Scientist: How does a minibinder cover exposed hydrophobic side chains when charged residues and proline-rich loops lie beside them? That is the problem at this site on a response regulator from Vannielia litorea.

The target sequence: MTTVLILEDDLEFANLLKMGLESRGHEAEIVRSSHLAIERLEQGGIGMVLADIYIKEGGAPVPDGGLRLTGMITKARLSVRPPDWAKVPVVVITGALPRPGQSEILSVASSLGADGVLAKPFTPDDLHMEMLRLLPEID

The starting binder: NDEEELIALLKAMIEAILEIKDVSKERYKKLKTKFKDVMKVSKDDFSKFLSEEELEEYYNAVVQ

Folding the sequences together gives this model.
């Protein structure tokens, strides 16, 4: 059983992922900003982060999404005395919209510390397979 | 809106990279190279929404 912290502003999609995780005996918590994600991580008990690169606040895109969160987690992970919450796997969610430079953007995400990528559209089963890859001690 | 989304993405990358600068010179060096690649490959798309001055300003925030 793992608690997944989901950074996602699309609550219908986030709740779909949460239901899929719960059906497999996991837990999920949903936050809508990178700062709320850090606050929750600091409380402990999170085993994995799933973070959408593209977050809206009040209907407008904001920089407080998955890239920002990945950087903050990695900064803590690389500190002199890294907290346990900074050691969890980080998976970024990217949109399906075709863009020049998307592979380069994902290369930045990986170098920032993202351990995996899921491109929309994906299913709760796709998320489960990524969890198995990143958390091999879950038998 | 594609413009607002691209600008937010660019700002997110810059801010995230600069946080790494103080904790890992090795990772920061790799991130600078990858950021240059993003700016080069996406130049035409960014130019639709950003002036040459704005593009240079974003580029220099990381590269310099």
């Amino acid at each position: 059983m793992t608690t997944v912290l989901i950074l996602e502003d699309d609550l219908e999609f986030a709740n779909l992922l949460k239901m899929g995780l719960e059906s497999r005996g996991h837990e999920a918590e949903i936050v809508r900003s990178s700062h709320l994600a850090i606050e929750r991580l600091e409380q402990g008990g999170i085993g994995m982060v799933l973070a959408d690169i593209y977050i809206k606040e009040g209907g407008a895109p904001v920089p407080d999404g998955g890239l920002r969160l990945t950087g903050m987690i990695t900064k803590a992970r690389l500190s002199v005395r890294p907290p346990d919450w900074a050691k969890v796997p980080v998976v970024v969610i990217t949109g399906a919209l075709p863009r020049p430079g998307q592979s380069e953007i994902l290369s930045v995400a990986s170098s920032l510390g993202a351990d995996g990528v899921l491109a929309k559209p994906f299913t709760p089963d796709d998320l489960h397979m990524e969890m198995l890859r990143l958390l091999p001690e879950i038998d | 809106n594609d413009e607002e989304e691209l600008i937010a993405l660019l700002k997110a990358m810059i801010e995230a990279i600069l946080e790494i600068k103080d904790v890992s010179k090795e990772r920061y060096k790799k991130l600078k190279t990858k950021f240059k690649d993003v700016m080069k490959v996406s130049k035409d798309d960014f130019s639709k929404f950003l002036s040459e001055e704005e593009l240079e300003e974003y580029y220099n925030a990381v590269v310099q």

Colleague: The structures and binding effects are all computed, not measured, and may be mistaken. Each variant is compared with the template, the best design so far. Residues belong to the binder unless I assign them to the target.

Scientist: What does E19A do in helix 1?

Colleague: Predicted binding is about unchanged, so the template stays. Alanine gives up a salt bridge to target R68 and only grazes target K75, suggesting that this bridge is dispensable.

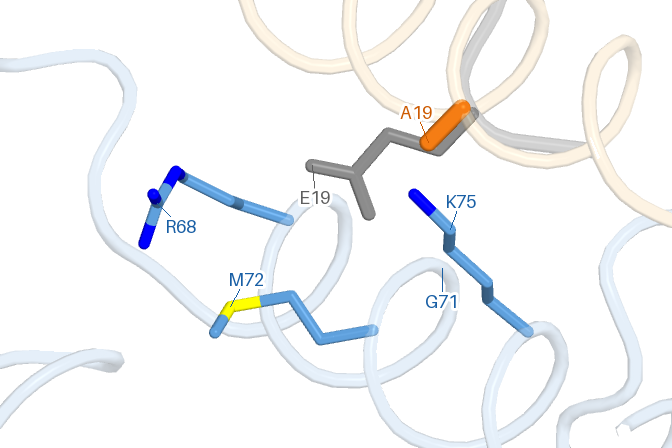
E19A near target R68 and K75, with the old side chain gray, the new one orange and target residues blue. Only one of the repeated predictions is pictured each time, with dashes for its possible hydrogen bonds; the description keeps to bonds found in a majority of the models.

Scientist: And A12M+K34T+D37K, across both helices?

Colleague: That is expected to hurt greatly. M12 reaches beyond target P63 to I53, G65 and L67, and K37 meets target E104, but T34 loses lysine's hydrogen bond to target S107. Added contact need not mean better fit.

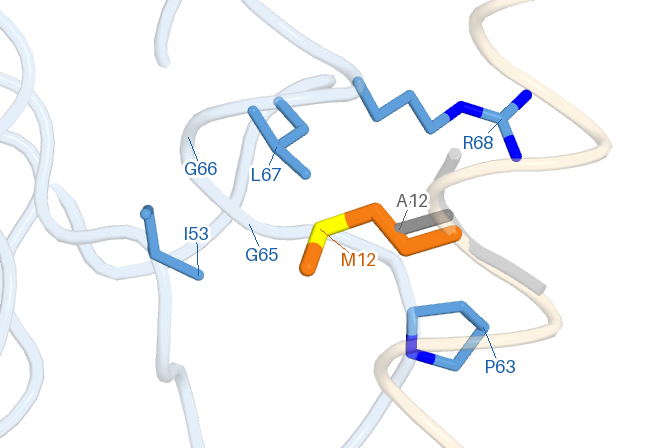
A12M beside target I53, P63 and L67.

Scientist: What about N1R, at the terminus?

Colleague: The predicted effect is neutral, and it is not kept. Asparagine only brushes target P61, and arginine finds no lasting partner.

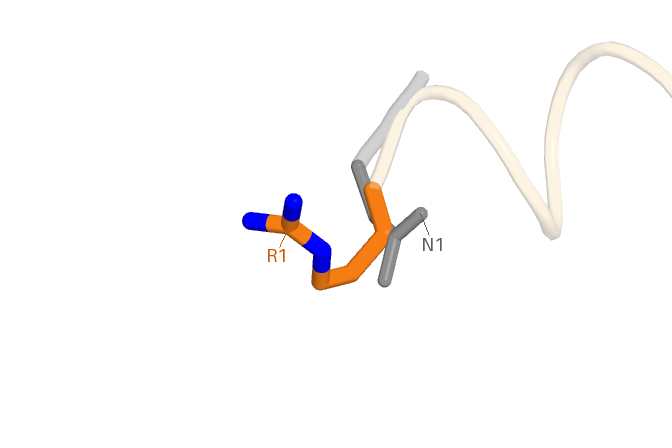
N1R, with no target residue close enough to draw.

Scientist: N1K+E4F+E5R?

Colleague: This is predicted to weaken binding. F4 still rests on target P61, but reversing the charge at position 5 removes a salt bridge to target R99 and may repel nearby target K56.

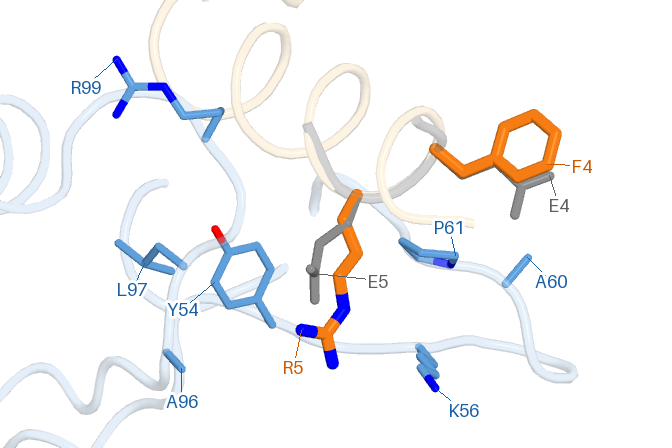
E5R and E4F near target K56, P61 and R99.

Scientist: How does L6W+L9F+A12L fare in helix 1?

Colleague: The modelled interface deteriorates sharply. All three touch more of the target, with F9 adding target I53, L67 and L97. However, E4 and A8 lose loop contacts and E5 changes partners, so the bulk may displace the helix.

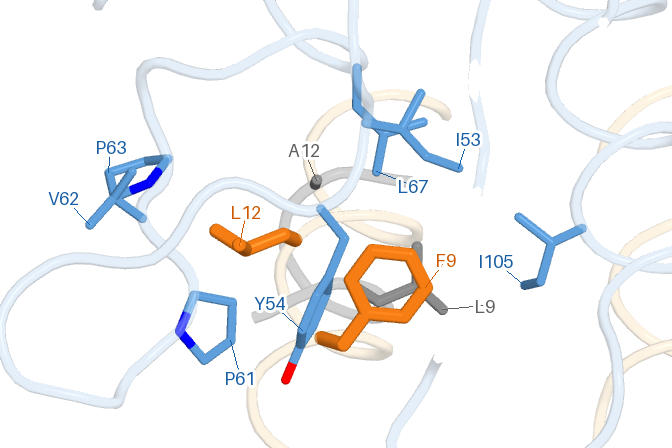
L9F and A12L beside target Y54, P63 and I105.

Scientist: Further along that helix, E15Q+E19L+I20S?

Colleague: It is predicted to impair binding severely, leaving no reliable placement on the target. The mutations remove both acids that pair with target R68 and the hydrophobic side chain against target T74; their effects cannot be separated.

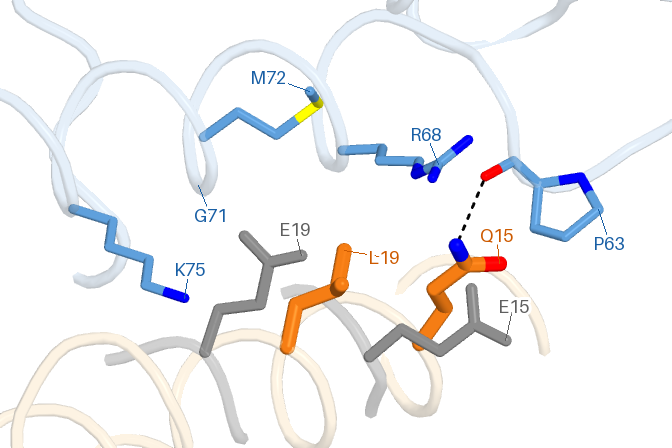
E15Q and E19L near target R68 and K75.

Scientist: V23G, in the connecting loop?

Colleague: The predicted effect is negative. Valine lies against target K75 and L78, whereas glycine scarcely reaches the latter. Lost packing or a looser loop may outweigh E19's new salt bridge to target K75.

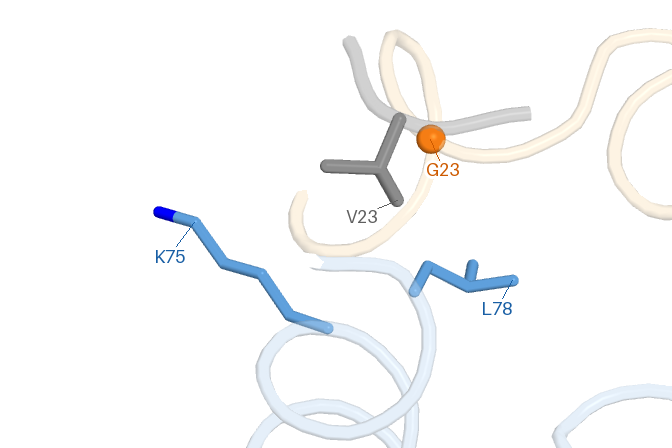
V23G beside target K75 and L78.

Scientist: What happens with E4D+A12Y+E19D?

Colleague: It is expected to hurt. Y12 adds a hydrogen bond to the backbone of target V62, but A8 loses its contact there, and the shorter D19 no longer pairs with target R68. Tyrosine may crowd the target loop.

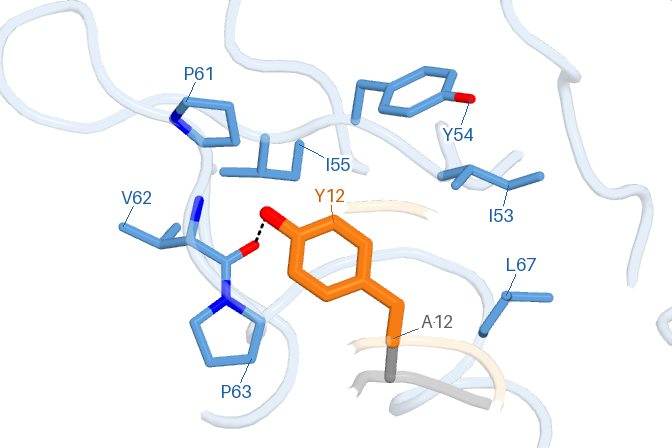
A12Y beside target P61, V62 and P63.

Scientist: K11I+A16F+D45W?

Colleague: The predicted effect is strongly negative, with no trustworthy docking. The original residues touch target P63, L112 and P100, respectively. A ring may not fit where A16 sits, though any of the mutations could contribute.

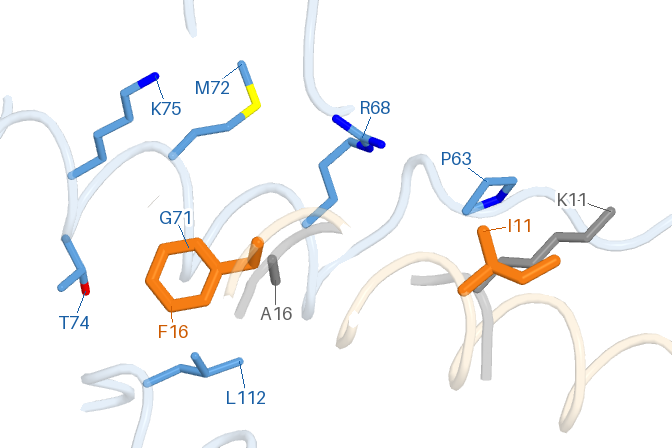
A16F and K11I near target P63, R68 and L112.

Scientist: And E4Q+E5R+L9V?

Colleague: Binding is predicted to weaken. Q4 retains target P61, and V9 retains target Y54 and I105. R5, however, puts a positive charge near target R99, plausibly turning attraction into repulsion.

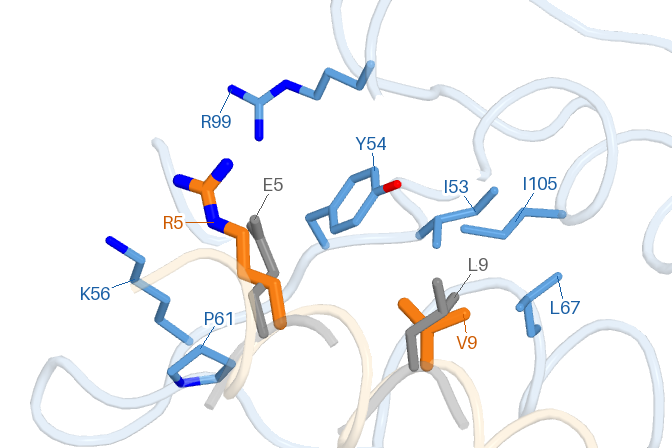
E5R and L9V near target Y54, R99 and I105.

Scientist: What about L6E+E15D+S24D?

Colleague: This is predicted to improve binding and becomes the template. Where leucine hardly reached target R99, E6 takes over E5's salt bridge. D24 settles against target L78, which serine only skimmed. D15 loses the bridge to target R68, while E19 gains one to target K75. No single mutation can be credited.

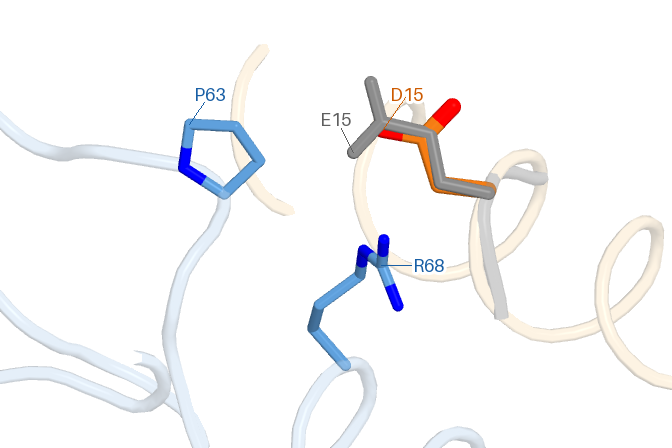
E15D beside target P63 and R68.

Scientist: E4R+E5F+A12M?

Colleague: The modelled interface deteriorates greatly. R4 leaves target P61, although F5 adds target Q102 and M12 adds target I53. Removing two acids probably suits this region poorly, given target K56 and R99.

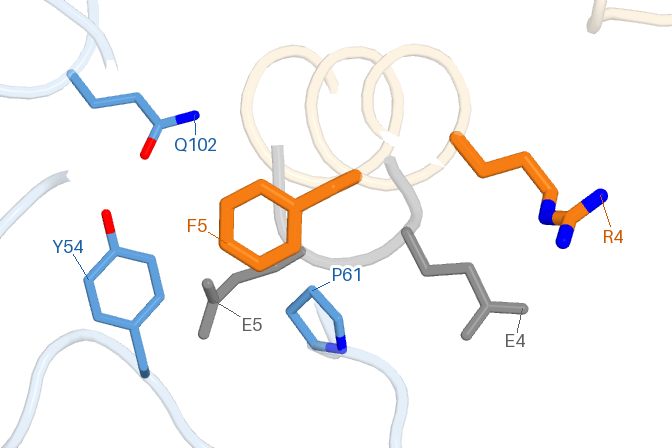
E5F and E4R near target Y54, P61 and Q102.

Scientist: How about E5H+I17L+F46Y?

Colleague: That is expected to hurt badly. H5 trades target P61 for L97, while positions 17 and 46 lose marginal contacts. These modest shifts do not explain so large an effect.

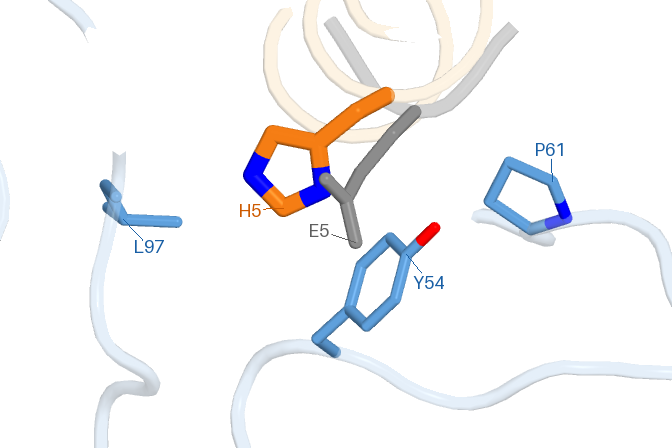
E5H beside target Y54, P61 and L97.

Scientist: L9A+A12D+F35W?

Colleague: It is predicted to impair binding. D12 gains hydrogen bonds to the target backbone at D64 and G65, but A9 cannot reach target I105, and W35 remains peripheral. Stripping water from aspartate may cost more than those bonds repay.

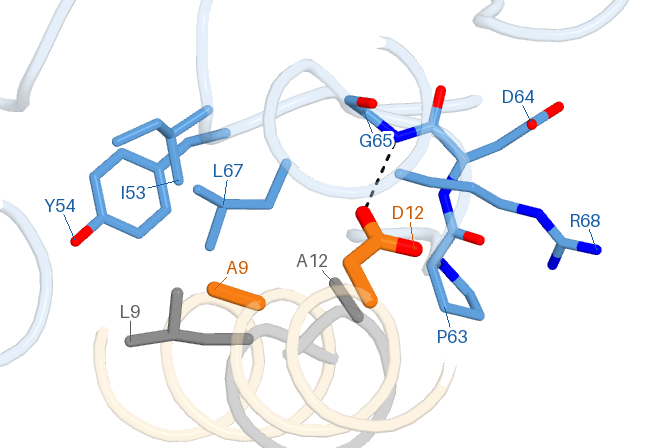
A12D and L9A near target Y54, D64 and G65.

Scientist: In the loop, what does D24F do?

Colleague: Binding is predicted to weaken drastically, and the binder has no dependable position. Aspartate rests against target L78, yet that hydrophobic neighbour does not make phenylalanine suitable. The loop may need a small polar residue here.

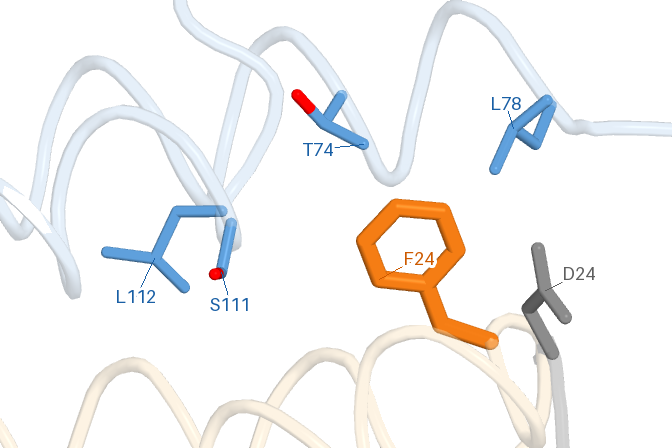
D24F near target T74, L78 and L112.

Scientist: R27L, in helix 2?

Colleague: The predicted effect is negative. Arginine lies along target T74 and S111 and hydrogen-bonds to the latter's backbone. Leucine lacks both that reach and a side-chain donor, and D24 also loses target L78.

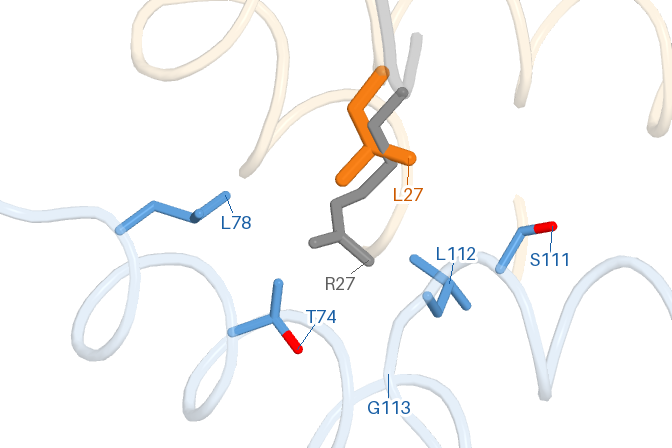
R27L beside target T74, L78 and S111.

Scientist: A16G, in helix 1?

Colleague: It is expected to help, and joins the template. Alanine's packing against target L112 fades, but M13 gains target L67, I17 gains target V108 and E19 gains target G71. Glycine usually destabilizes helices, but removing the methyl group may let this one sit closer.

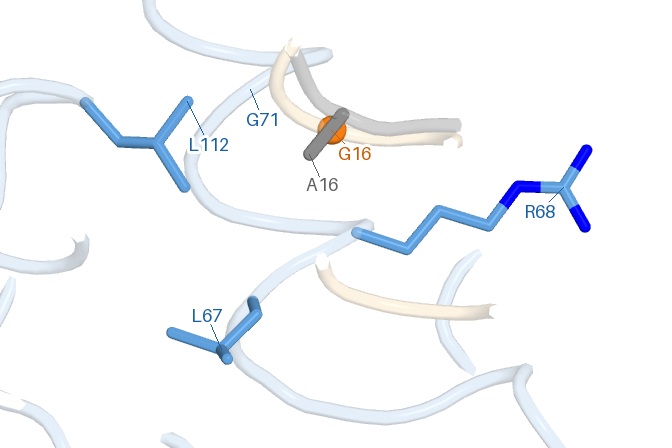
A16G near target L67, G71 and L112.

Scientist: And K11F+D24L+L31K?

Colleague: This is predicted to impair binding severely, with no credible bound arrangement. L31 covers target V108, S111 and L112, where lysine could bury a charge. Position 24 also turns hydrophobic again, and K11's contact with target P63 is at stake, so the cause is uncertain.

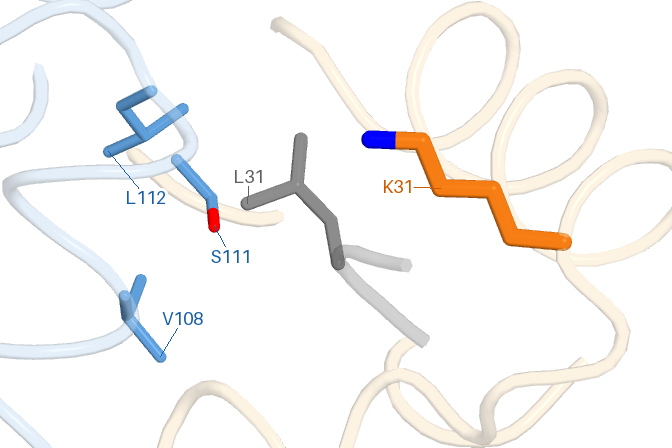
L31K, laid onto the earlier design's pose, near target V108, S111 and L112.

Scientist: What happens with A12S+S42L+D45H?

Colleague: The modelled interface improves, making this the template. S12 keeps alanine's contact with target P63 and adds hydrogen bonds to the target backbone at P63 and R68. L42 exchanges serine's hydrogen bond to target R99 for packing against target P100 and G101, while H45 stays marginal. Their contributions are not isolated.

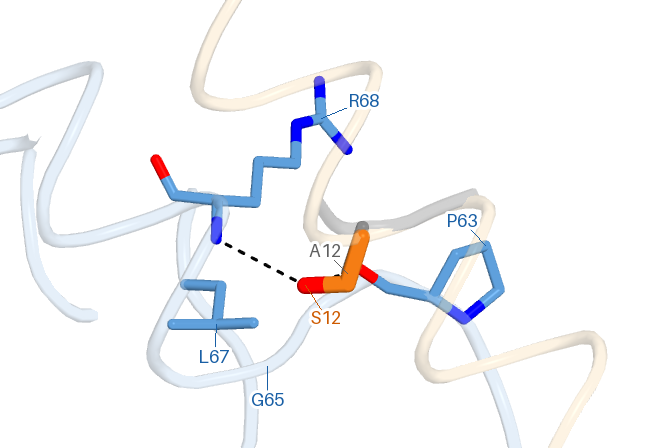
A12S beside target P63 and R68.

Scientist: Which design is best overall?

Colleague: The one carrying L6E+A12S+E15D+A16G+S24D+S42L+D45H. It is predicted to bind far better than the start, with a confidently modelled interface.

Its sequence: NDEEEEIALLKSMIDGILEIKDVDKERYKKLKTKFKDVMKVLKDHFSKFLSEEELEEYYNAVVQ

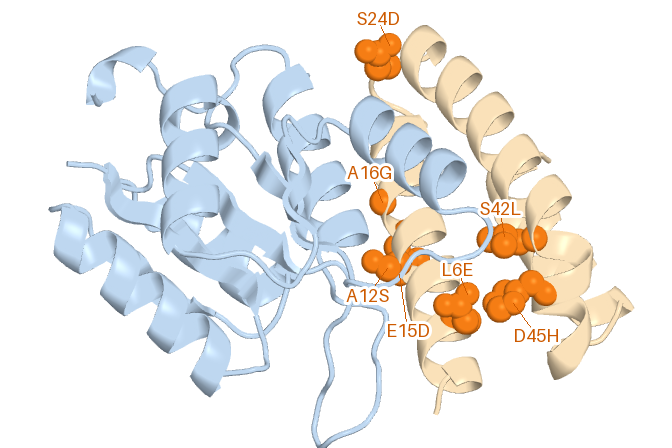
The final complex, with the target pale blue, the binder pale orange and side chains that differ from the start as orange spheres.

Scientist: What does this target want from a binder?

Colleague: The predictions favor a hydrophobic centre, with L9 against target I53 and Y54, and M13, I17 and L31 covering target L67, I105, V108 and L112. Around it, they favor acids at 6 and 19 facing target R99 and K75, valine at 23, and arginine at 27 reaching the target backbone. Glycine suits position 16. Serine at 12, aspartate at 24 and leucine at 42 also appear suitable, though each arrives with other mutations.

They disfavor glycine at 23, phenylalanine at 24 and leucine at 27. Less certainly, because the evidence comes from combinations, they argue against bulk at 12 or 16, losing the acid at 5, and placing a charge at 31.